# Side-chain replacements in a nanobody against a cyanobacterial DUF3368 protein

A phenylalanine on a β-strand stands out in the binding site of the target, a DUF3368 domain-containing protein from Cyanobacteriota. The site also takes in a neighbouring strand that runs into a glutamate-rich loop, a helix bearing leucines and glutamines, and the N-terminus.

The target sequence, which may be one domain of the protein, is: MNYQSSIVCDTGPLISLEKIKNGYQFINQLYNQIFVPKIVIEELYRGQFANWDDYKYFYSVGDCLKIVEEELETLPILEILDNGEKQAIQLAYQLQLPLLIEEEKGRKIAQQLGLKFSGIAGQILKANRENLITSEEAKKKLGELLNNGRIGQKMYNELANAIL

The starting binder is a nanobody (VHH) of 121 residues: QVQLQESGGGLVQPGGSLRLSCAASGFDISDHYMYWVRQAPEKGLEWVSTINGDGGQTYYKESVKGRFTVSRDNAKNTLYLQMNSLKPEDAAQYYCATLYWVSPHSVWIYRGQGTQVTVSS

In silico complex, binder last:
């Protein structure tokens, strides 16, 4: 297995992908392997679907996500976070991979652990800078995040203005 | 059956050296990133070192750089950690670990039972 295009993902960014048309296909242009703790998978489909297969079909997940089945023992610094964030941060730390995470407390702890991290809005800008999507496509995806409450108007304005 | 077996731990004085081994069976480590992690009492698993499949890239936790060397012998299916200039804070149960794929969608972080490193004056 090759880690060059690998990332670990928490629940929040996956919910953000649900709000983007073809969100899983979009993120798969950036990363070949998206590792997700099993608890995050359970958080993701619960309340919407009876099982993971229905979620995958509805959102066209395909083989995009790689489920890490083992529940990890977590560092004490993570004790204040919910279980999904604990597992995602611990996993990224143990594998020394970048992390998709959007919640502020989790991001602060990820920073203290020396992890590289981003949210889906940042990945949209990255994809545009790498010419994987056009500026018009990037602004549309940012608009979908805004319209579905994943980013605020101030953040939308700042990010849209950063796209030429 | 997939197994990882660590060995080479023991009691050593500060400043001493140990060489840990991790013998793998049931799978070929050649294409696997291999990890050393450790756990001290009342702490979670702490990353120590990573080595890629052919051994051309190695990575270390900052506090062990220059003191620890990870290596692998793919022909013997074995991972090593040479630990020099050991400090009391290095005392821990040491595990080798890897990602093990059970399907295209599912992976485990597999590790052995570990080997104990004790550093005391």
């Amino acid at each position: 297995m090759n880690y060059q295009s690998s990332i670990v993902c928490d629940t929040g960014p996956l919910i953000s992908l649900e709000k983007i048309k073809n969100g899983y296909q979009f993120i798969n242009q950036l990363y070949n392997q998206i590792f997700v703790p099993k608890i995050v998978i359970e958080e993701l489909y619960r309340g919407q679907f009876a099982n993971w297969d229905d979620y995958k079909y509805f959102y066209s997940v395909g083989d995009c996500l790689k489920i890490v089945e083992e529940e990890l023992e977590t560092l004490p610094i993570l004790e204040i976070l919910d279980n999904g964030e604990k597992q995602a941060i611990q996993l990224a730390y143990q594998l020394q991979l970048p992390l998709l995470i959007e919640e502020e407390k989790g991001r602060k702890i990820a920073q203290q652990l020396g992890l590289k991290f981003s949210g889906i809005a940042g990945q949209i800008l990255k994809a545009n800078r790498e010419n994987l999507i056009t500026s018009e496509e990037a602004k549309k995806k940012l608009g979908e995040l805004l319209n579905n409450g994943r980013i605020g108007q101030k953040m939308y304005n700042e990010l849209a203005n950063a796209i030429l | 059956q997939v197994q990882l077996q660590e060995s080479g731990g023991g009691l050593v004085q500060p400043g001493g050296s140990l060489r840990l081994s991790c013998a793998a069976s049931g799978f070929d480590i050649s294409d696997h990133y291999m990890y050393w992690v450790r756990q001290a009492p009342e702490k979670g698993l702490e990353w120590v070192s990573t080595i890629n499949g052919d051994g051309g890239q190695t990575y270390y936790k900052e506090s062990v750089k220059g003191r620890f060397t990870v290596s692998r012998d793919n022909a013997k299916n074995t991972l090593y950690l040479q630990m020099n200039s050991l400090k009391p804070e290095d005392a821990a149960q040491y595990y080798c670990a890897t990602l093990y794929w059970v399907s295209p969608h599912s992976v485990w972080i597999y590790r052995g039972q570990g080997t104990q490193v004790t550093v005391s004056s």

Residues are numbered sequentially along each chain, without an antibody numbering scheme. Every structure and binding outcome described here is a computational prediction, and none has been measured.

In the starting model, the binder's CDR3 pairs its backbone with target I67 and E69, while binder L99, W101 and V107 gather around target F35. CDR1 and several framework residues meet target Y3 and the helix. Each mutant is built on the running best, initially this starting design, and compared with it.

## W101L and S106Y

Incorporating W101L and S106Y into CDR3 is predicted to reduce affinity. In the starting design, W101 lies against target M1, Q33, F35 and K66, and S106 hydrogen-bonds to target E69. The mutant cannot be placed reliably on the target, so its contacts are unknown. Leucine may cover too little surface, or tyrosine may fit poorly where serine sits, but the pair does not separate these possibilities. The starting design stays.

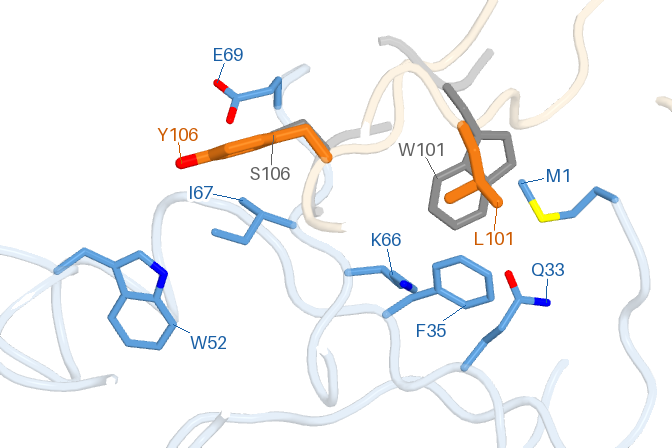
W101L and S106Y, with old side chains in gray, new ones in orange and target residues, including F35, K66 and E69, in blue. The close-ups each come from a single predicted structure, whose polar contacts are dashed; the text follows the consensus of the predictions, so the two can differ.

## W108R

The W108R mutant has stronger predicted binding than the running best. Both tryptophan and arginine at this CDR3 position rest against target E69 and E70, so the partners are unchanged. The likely advantage is electrostatic, since a positive side chain now lies beside acidic ones, although no salt bridge appears at this stage. W108R is carried forward.

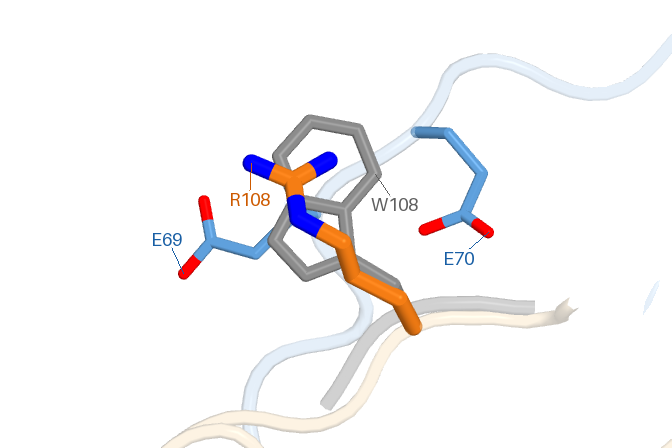
W108R beside target E69 and E70.

## I109H

For binding to the target, I109H is computed to be harmful. I109, in CDR3, touches target V68 and L72 and hydrogen-bonds through its backbone to target E70. Histidine keeps only the L72 contact and adds a hydrogen bond to target Q94, while binder L45 loses its contacts with target Q90 and Q94. The new polar bond seems a poor exchange for aliphatic packing, and isoleucine is retained.

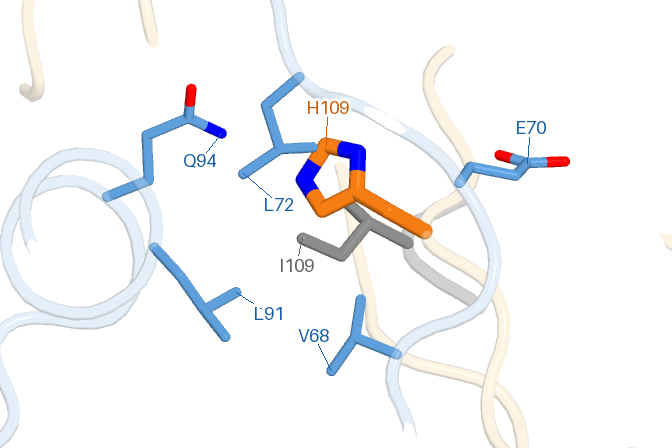
I109H among target V68, E70, L72, L91 and Q94.

## Y33F and H105T

For the mutant with Y33F and H105T, predicted binding improves greatly. In CDR1, F33 keeps the tyrosine's contacts with target M1 and Y3 and also reaches target L95, a largely nonpolar setting that may suit a ring without a hydroxyl. In CDR3, T105 gives up the histidine's hydrogen bond to target D63, but still touches that residue and pairs with the backbone of target I67.

Elsewhere, binder Y35 gains a hydrogen bond to target Q94, binder N52 bonds to the backbone of target M1, and binder Y59 meets target Y3. Binder L45 and V107 lose touch with target Q94 and V68, respectively. Better seating of CDR1 and CDR2 may explain the gain, though neither replacement can be credited alone. Both join W108R in the running best.

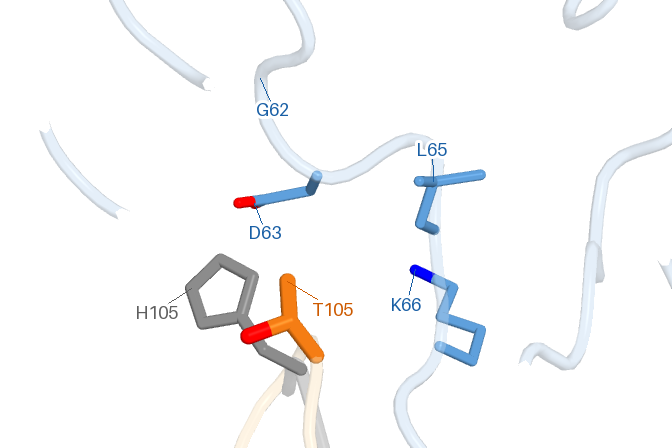
H105T with target G62, D63, L65 and K66.

## W101L and S106Y on the updated background

With W101L and S106Y applied to the new running best, the predicted outcome is a loss of affinity. W101 spans target Q33, F35 and K66, whereas leucine reaches only target M1. Y106 lies against target I67 and E69 but lacks the serine's hydrogen bond to E69. Binder R108 gains a salt bridge to target E69, yet binder F33, N52 and Y59 lose contacts at the target's N-terminus. The pair is thus unfavorable on both backgrounds and is set aside.

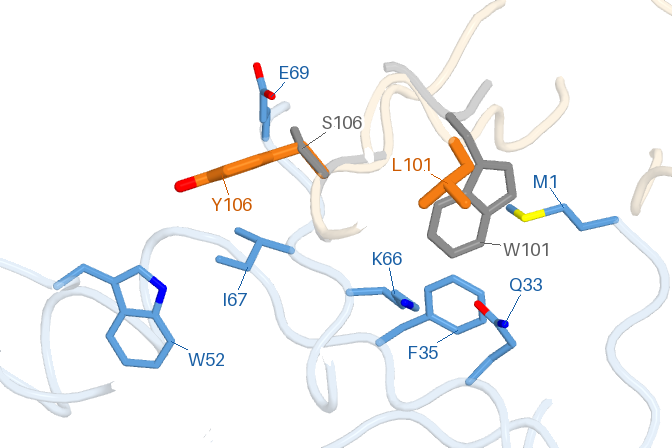
W101L and S106Y with target M1, Q33, F35, K66, I67 and E69.

## L99F and I109R

Against the target, L99F with I109R makes for a far worse predicted binder. In CDR3, L99 contacts target M1, F35 and L95; phenylalanine keeps L95 but trades the others for target V68 and L91. R109 touches target L72 and forms a salt bridge with target E73, giving up the isoleucine's V68 contact and backbone bond to E70. The added charge pair apparently cannot offset the rearranged packing. Neither replacement is kept.

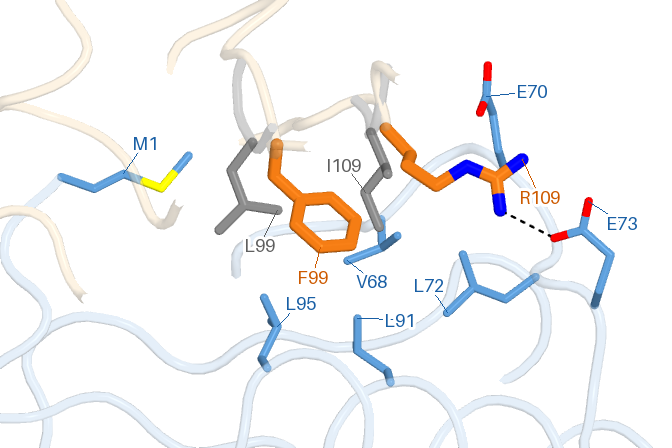
L99F and I109R with target V68, L72, E73, L91 and L95.

## V107A

Incorporating V107A is expected to reduce affinity sharply. Alanine preserves the backbone pairing of this CDR3 residue with target I67 and E69, but loses the valine's contact with target F35. Other contacts shift, and binder N52 and L99 both let go of target M1. As the only replacement, V107A suggests that backbone pairing is not enough here. Valine probably contributes nonpolar bulk and a β-branched shape that favors an extended strand, and it is retained.

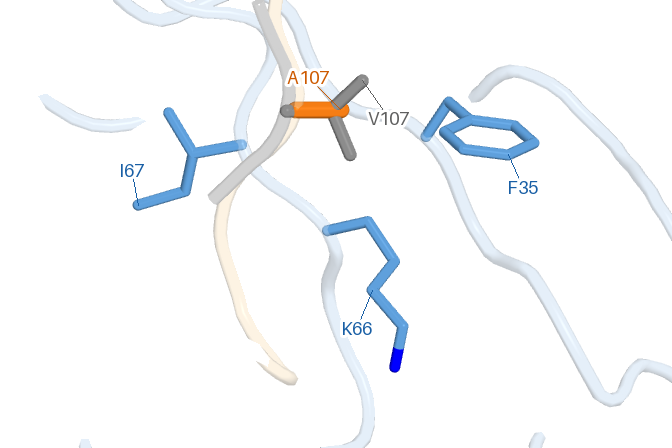
V107A near target F35, K66 and I67.

## W101L and V107A

The mutant combining W101L and V107A has weaker computed binding than the running best. L101 holds on to target K66 but not to Q33 or F35. A107 keeps the backbone pairing and, in this model, still touches target F35. Reduced coverage around F35 is a plausible cause, although the contacts do not clearly explain why the penalty is milder than for V107A alone. The running best is unchanged.

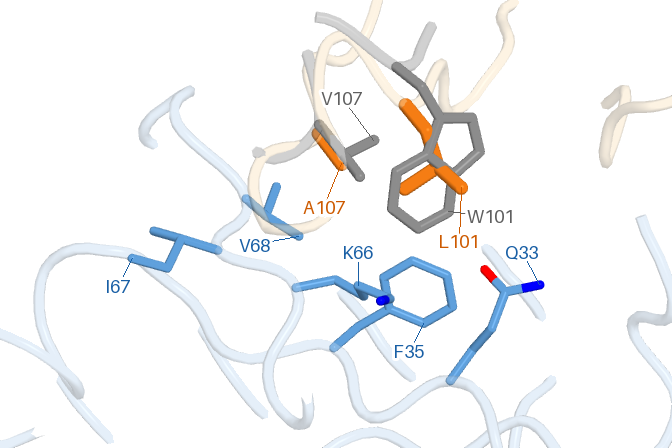
W101L and V107A with target Q33, F35, K66, I67 and V68.

## L99V and S106Y

For binding to the target, L99V with S106Y is predicted to be detrimental. The shorter V99 reaches target L95 but no longer M1 or F35, and Y106 again exchanges a hydrogen bond to target E69 for packing against I67 and E69. Some new packing appears elsewhere, but the hydrogen bonds from binder Y35 to target Q94 and from binder N52 to target M1 disappear. Either replacement could be responsible, and both are dropped.

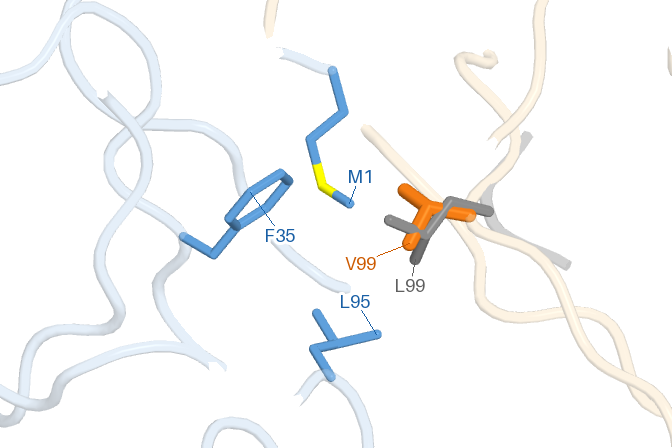
L99V with target M1, F35 and L95.

## T105I and R108K

For the mutant with T105I and R108K, modelled binding deteriorates greatly. I105 makes the same contacts as threonine, with target D63 and the backbone of I67, but puts a purely nonpolar group beside a carboxylate. K108 still lies against target E69 and E70, yet lacks the salt bridge to E70 that arginine makes in the running best. Binder N52 also loses its bond to target M1. A poorer match to these acidic residues may underlie the loss, at either position or both, and T105 and R108 stay.

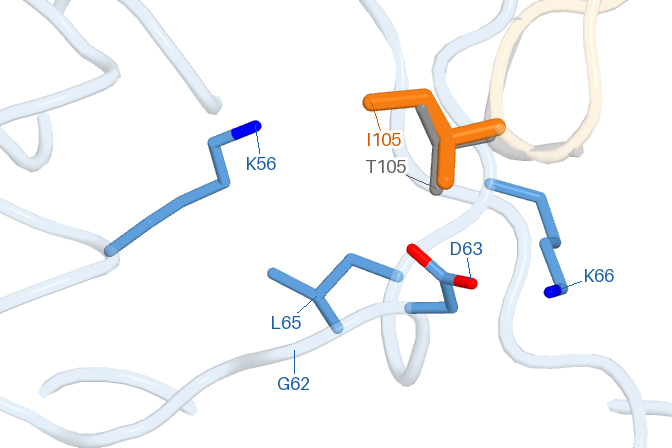
T105I with target K56, G62, D63, L65 and K66.

## Y35R and N52I

For Y35R with N52I, the predicted outcome is a large loss of affinity. In CDR1, Y35 hydrogen-bonds to target Q94 and touches target L95; arginine keeps the L95 contact and bonds to the Q94 backbone instead. In CDR2, isoleucine cannot reproduce the asparagine's bond to the backbone of target M1 and finds no lasting partner. Binder F33 and Y59 also lose packing. The missing bond and a charge placed beside a leucine may both contribute, and the pair is discarded.

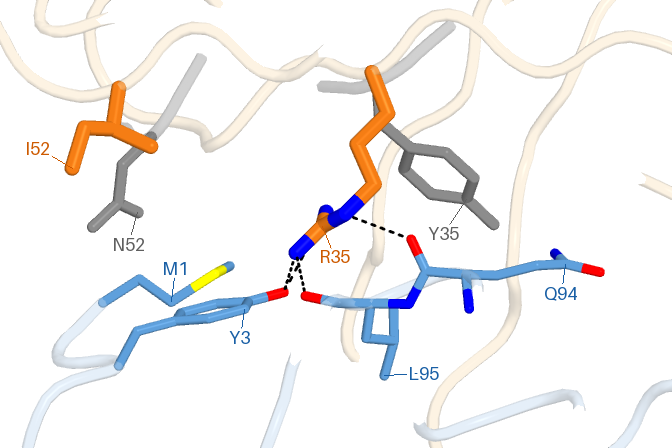
Y35R and N52I with target M1, Y3, Q94 and L95.

## S106Y and V107A

Together, S106Y and V107A make for a much poorer binder in the prediction. Y106 leans on target I67 and E69 without the serine's hydrogen bond. A107 retains its backbone pairing but touches target K66 in place of F35. The result resembles that of V107A alone, so the tyrosine offers no evident rescue, though its own cost remains unknown. Neither replacement is adopted.

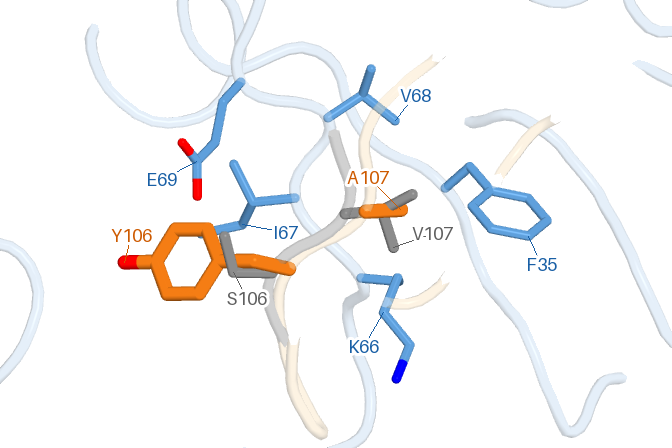
S106Y and V107A with target F35, K66, I67, V68 and E69.

## S106H and V107M

Incorporating S106H and V107M is computed to lower affinity by a wide margin. The local contacts do not explain this: H106 keeps a hydrogen bond to target E69 and adds packing against I67 and E69, while M107 keeps the backbone pairing and the contact with target F35. However, binder W101 loses F35, and binder N52 and L99 lose target M1. The longer methionine may crowd its neighbours, but its effect cannot be separated from that of histidine. S106 and V107 remain.

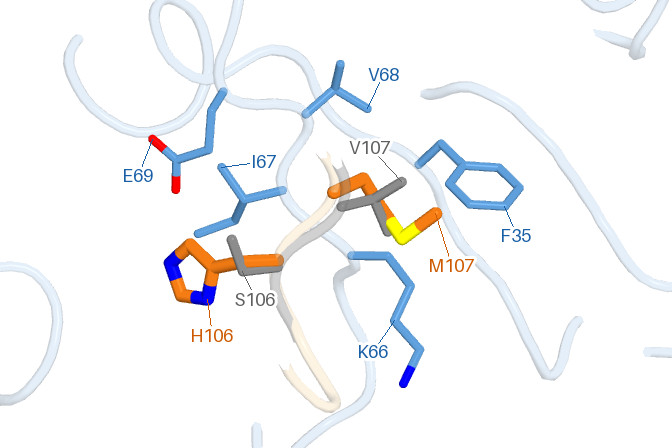
S106H and V107M with target F35, K66, I67, V68 and E69.

## I109D

The I109D mutant has far weaker predicted binding than the running best. Isoleucine rests on target V68 and bonds through its backbone to target E70, whereas the aspartate mutant yields no dependable binding geometry. A carboxylate here would probably be costly to bury and be repelled by the target's nearby glutamates. The replacement is rejected.

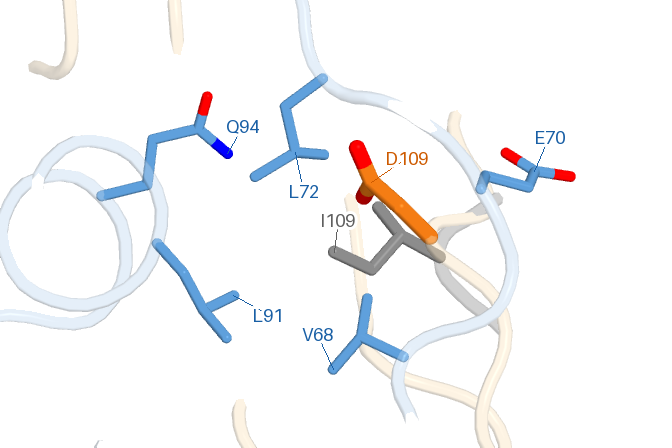
I109D with target V68, E70, L72, L91 and Q94.

## I109V

For binding to the target, I109V is predicted to be very harmful. Valine keeps the backbone bond to target E70 but touches target L72 in place of V68. Contacts shift across the interface, with binder V107 picking up target V68 and binder F33, N52 and Y59 losing contacts at the target's N-terminus. Because valine is also nonpolar and β-branched, the result suggests that the extra reach of isoleucine matters. I109 is kept.

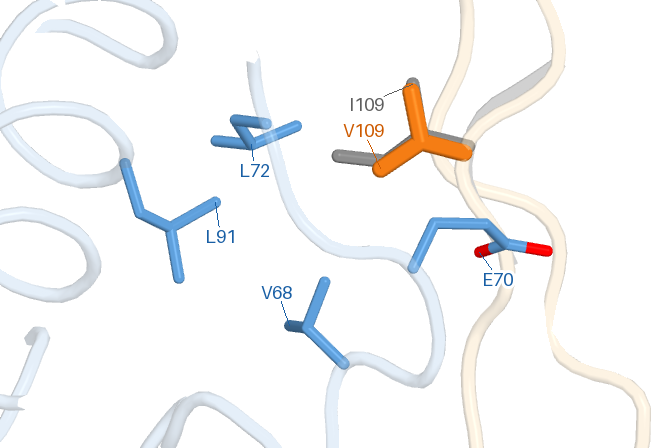
I109V with target V68, E70, L72 and L91.

## F33L and Y35S

For the mutant with F33L and Y35S, expected binding falls steeply. F33 contacts target M1, Y3 and L95, of which leucine retains only Y3. S35 merely grazes target Q94, losing the tyrosine's hydrogen bond to it and the packing against L95. Removing both CDR1 rings probably leaves the space between the target's N-terminus and helix underfilled. Both aromatic residues stay.

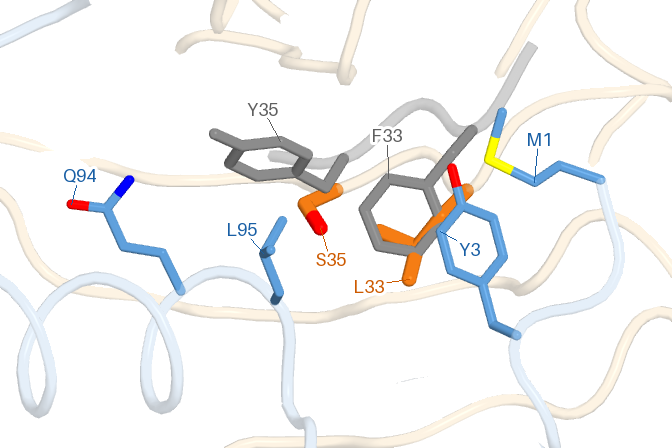
F33L and Y35S with target M1, Y3, Q94 and L95.

## Y59R and P104A

For Y59R with P104A, the predicted outcome is a gain of affinity. In CDR2, arginine preserves the tyrosine's packing against target Y3 and adds a hydrogen bond to the backbone of target Q96, as suits a long side chain with a polar tip. In CDR3, A104 makes the same backbone bond to target K66 as proline. Binder Y35 gains packing against target Q94, while binder L99 loses target M1. The new bond is the most visible explanation, but removing proline may also relax the loop. Both replacements are carried forward.

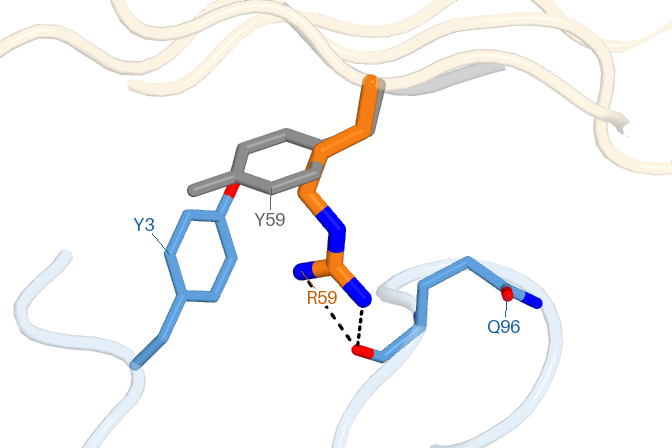
Y59R with target Y3 and Q96.

## The design with Y33F, Y59R, P104A, H105T and W108R

The best design overall carries these five replacements and is predicted to bind far better than the starting nanobody. Its confidently modelled interface also includes framework contacts, with binder W47 against target Y93 and Q96 and binder R111 in a salt bridge with target E73.

Its sequence is: QVQLQESGGGLVQPGGSLRLSCAASGFDISDHFMYWVRQAPEKGLEWVSTINGDGGQTRYKESVKGRFTVSRDNAKNTLYLQMNSLKPEDAAQYYCATLYWVSATSVRIYRGQGTQVTVSS

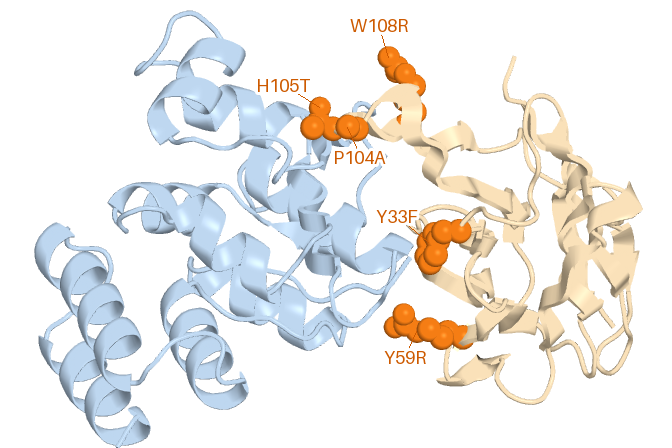
The final complex, with the target in pale blue, the binder in pale orange and side chains that differ from the start as orange spheres.

## What this target wants from a binder

The predictions favor a CDR3 that pairs its backbone with target I67 and E69 and carries closely fitted nonpolar side chains. Single replacements give the clearest evidence, supporting valine at binder position 107, isoleucine at 109, and arginine over tryptophan at 108, beside the target's glutamates.

Paired replacements give less direct support for binder L99 and W101 around target F35, and for the small polar T105 and S106 near target D63 and E69. They likewise favor aromatic rings at binder positions 33 and 35, hydrogen-bonding N52 and R59 facing the target's backbone, and alanine at binder position 104.

The predictions argue against shrinking binder V107 or I109, placing histidine or aspartate at 109, removing both CDR1 rings, or enlarging 106 and 107 together. They favor new polar contacts that leave the nonpolar packing largely intact over those gained at its expense.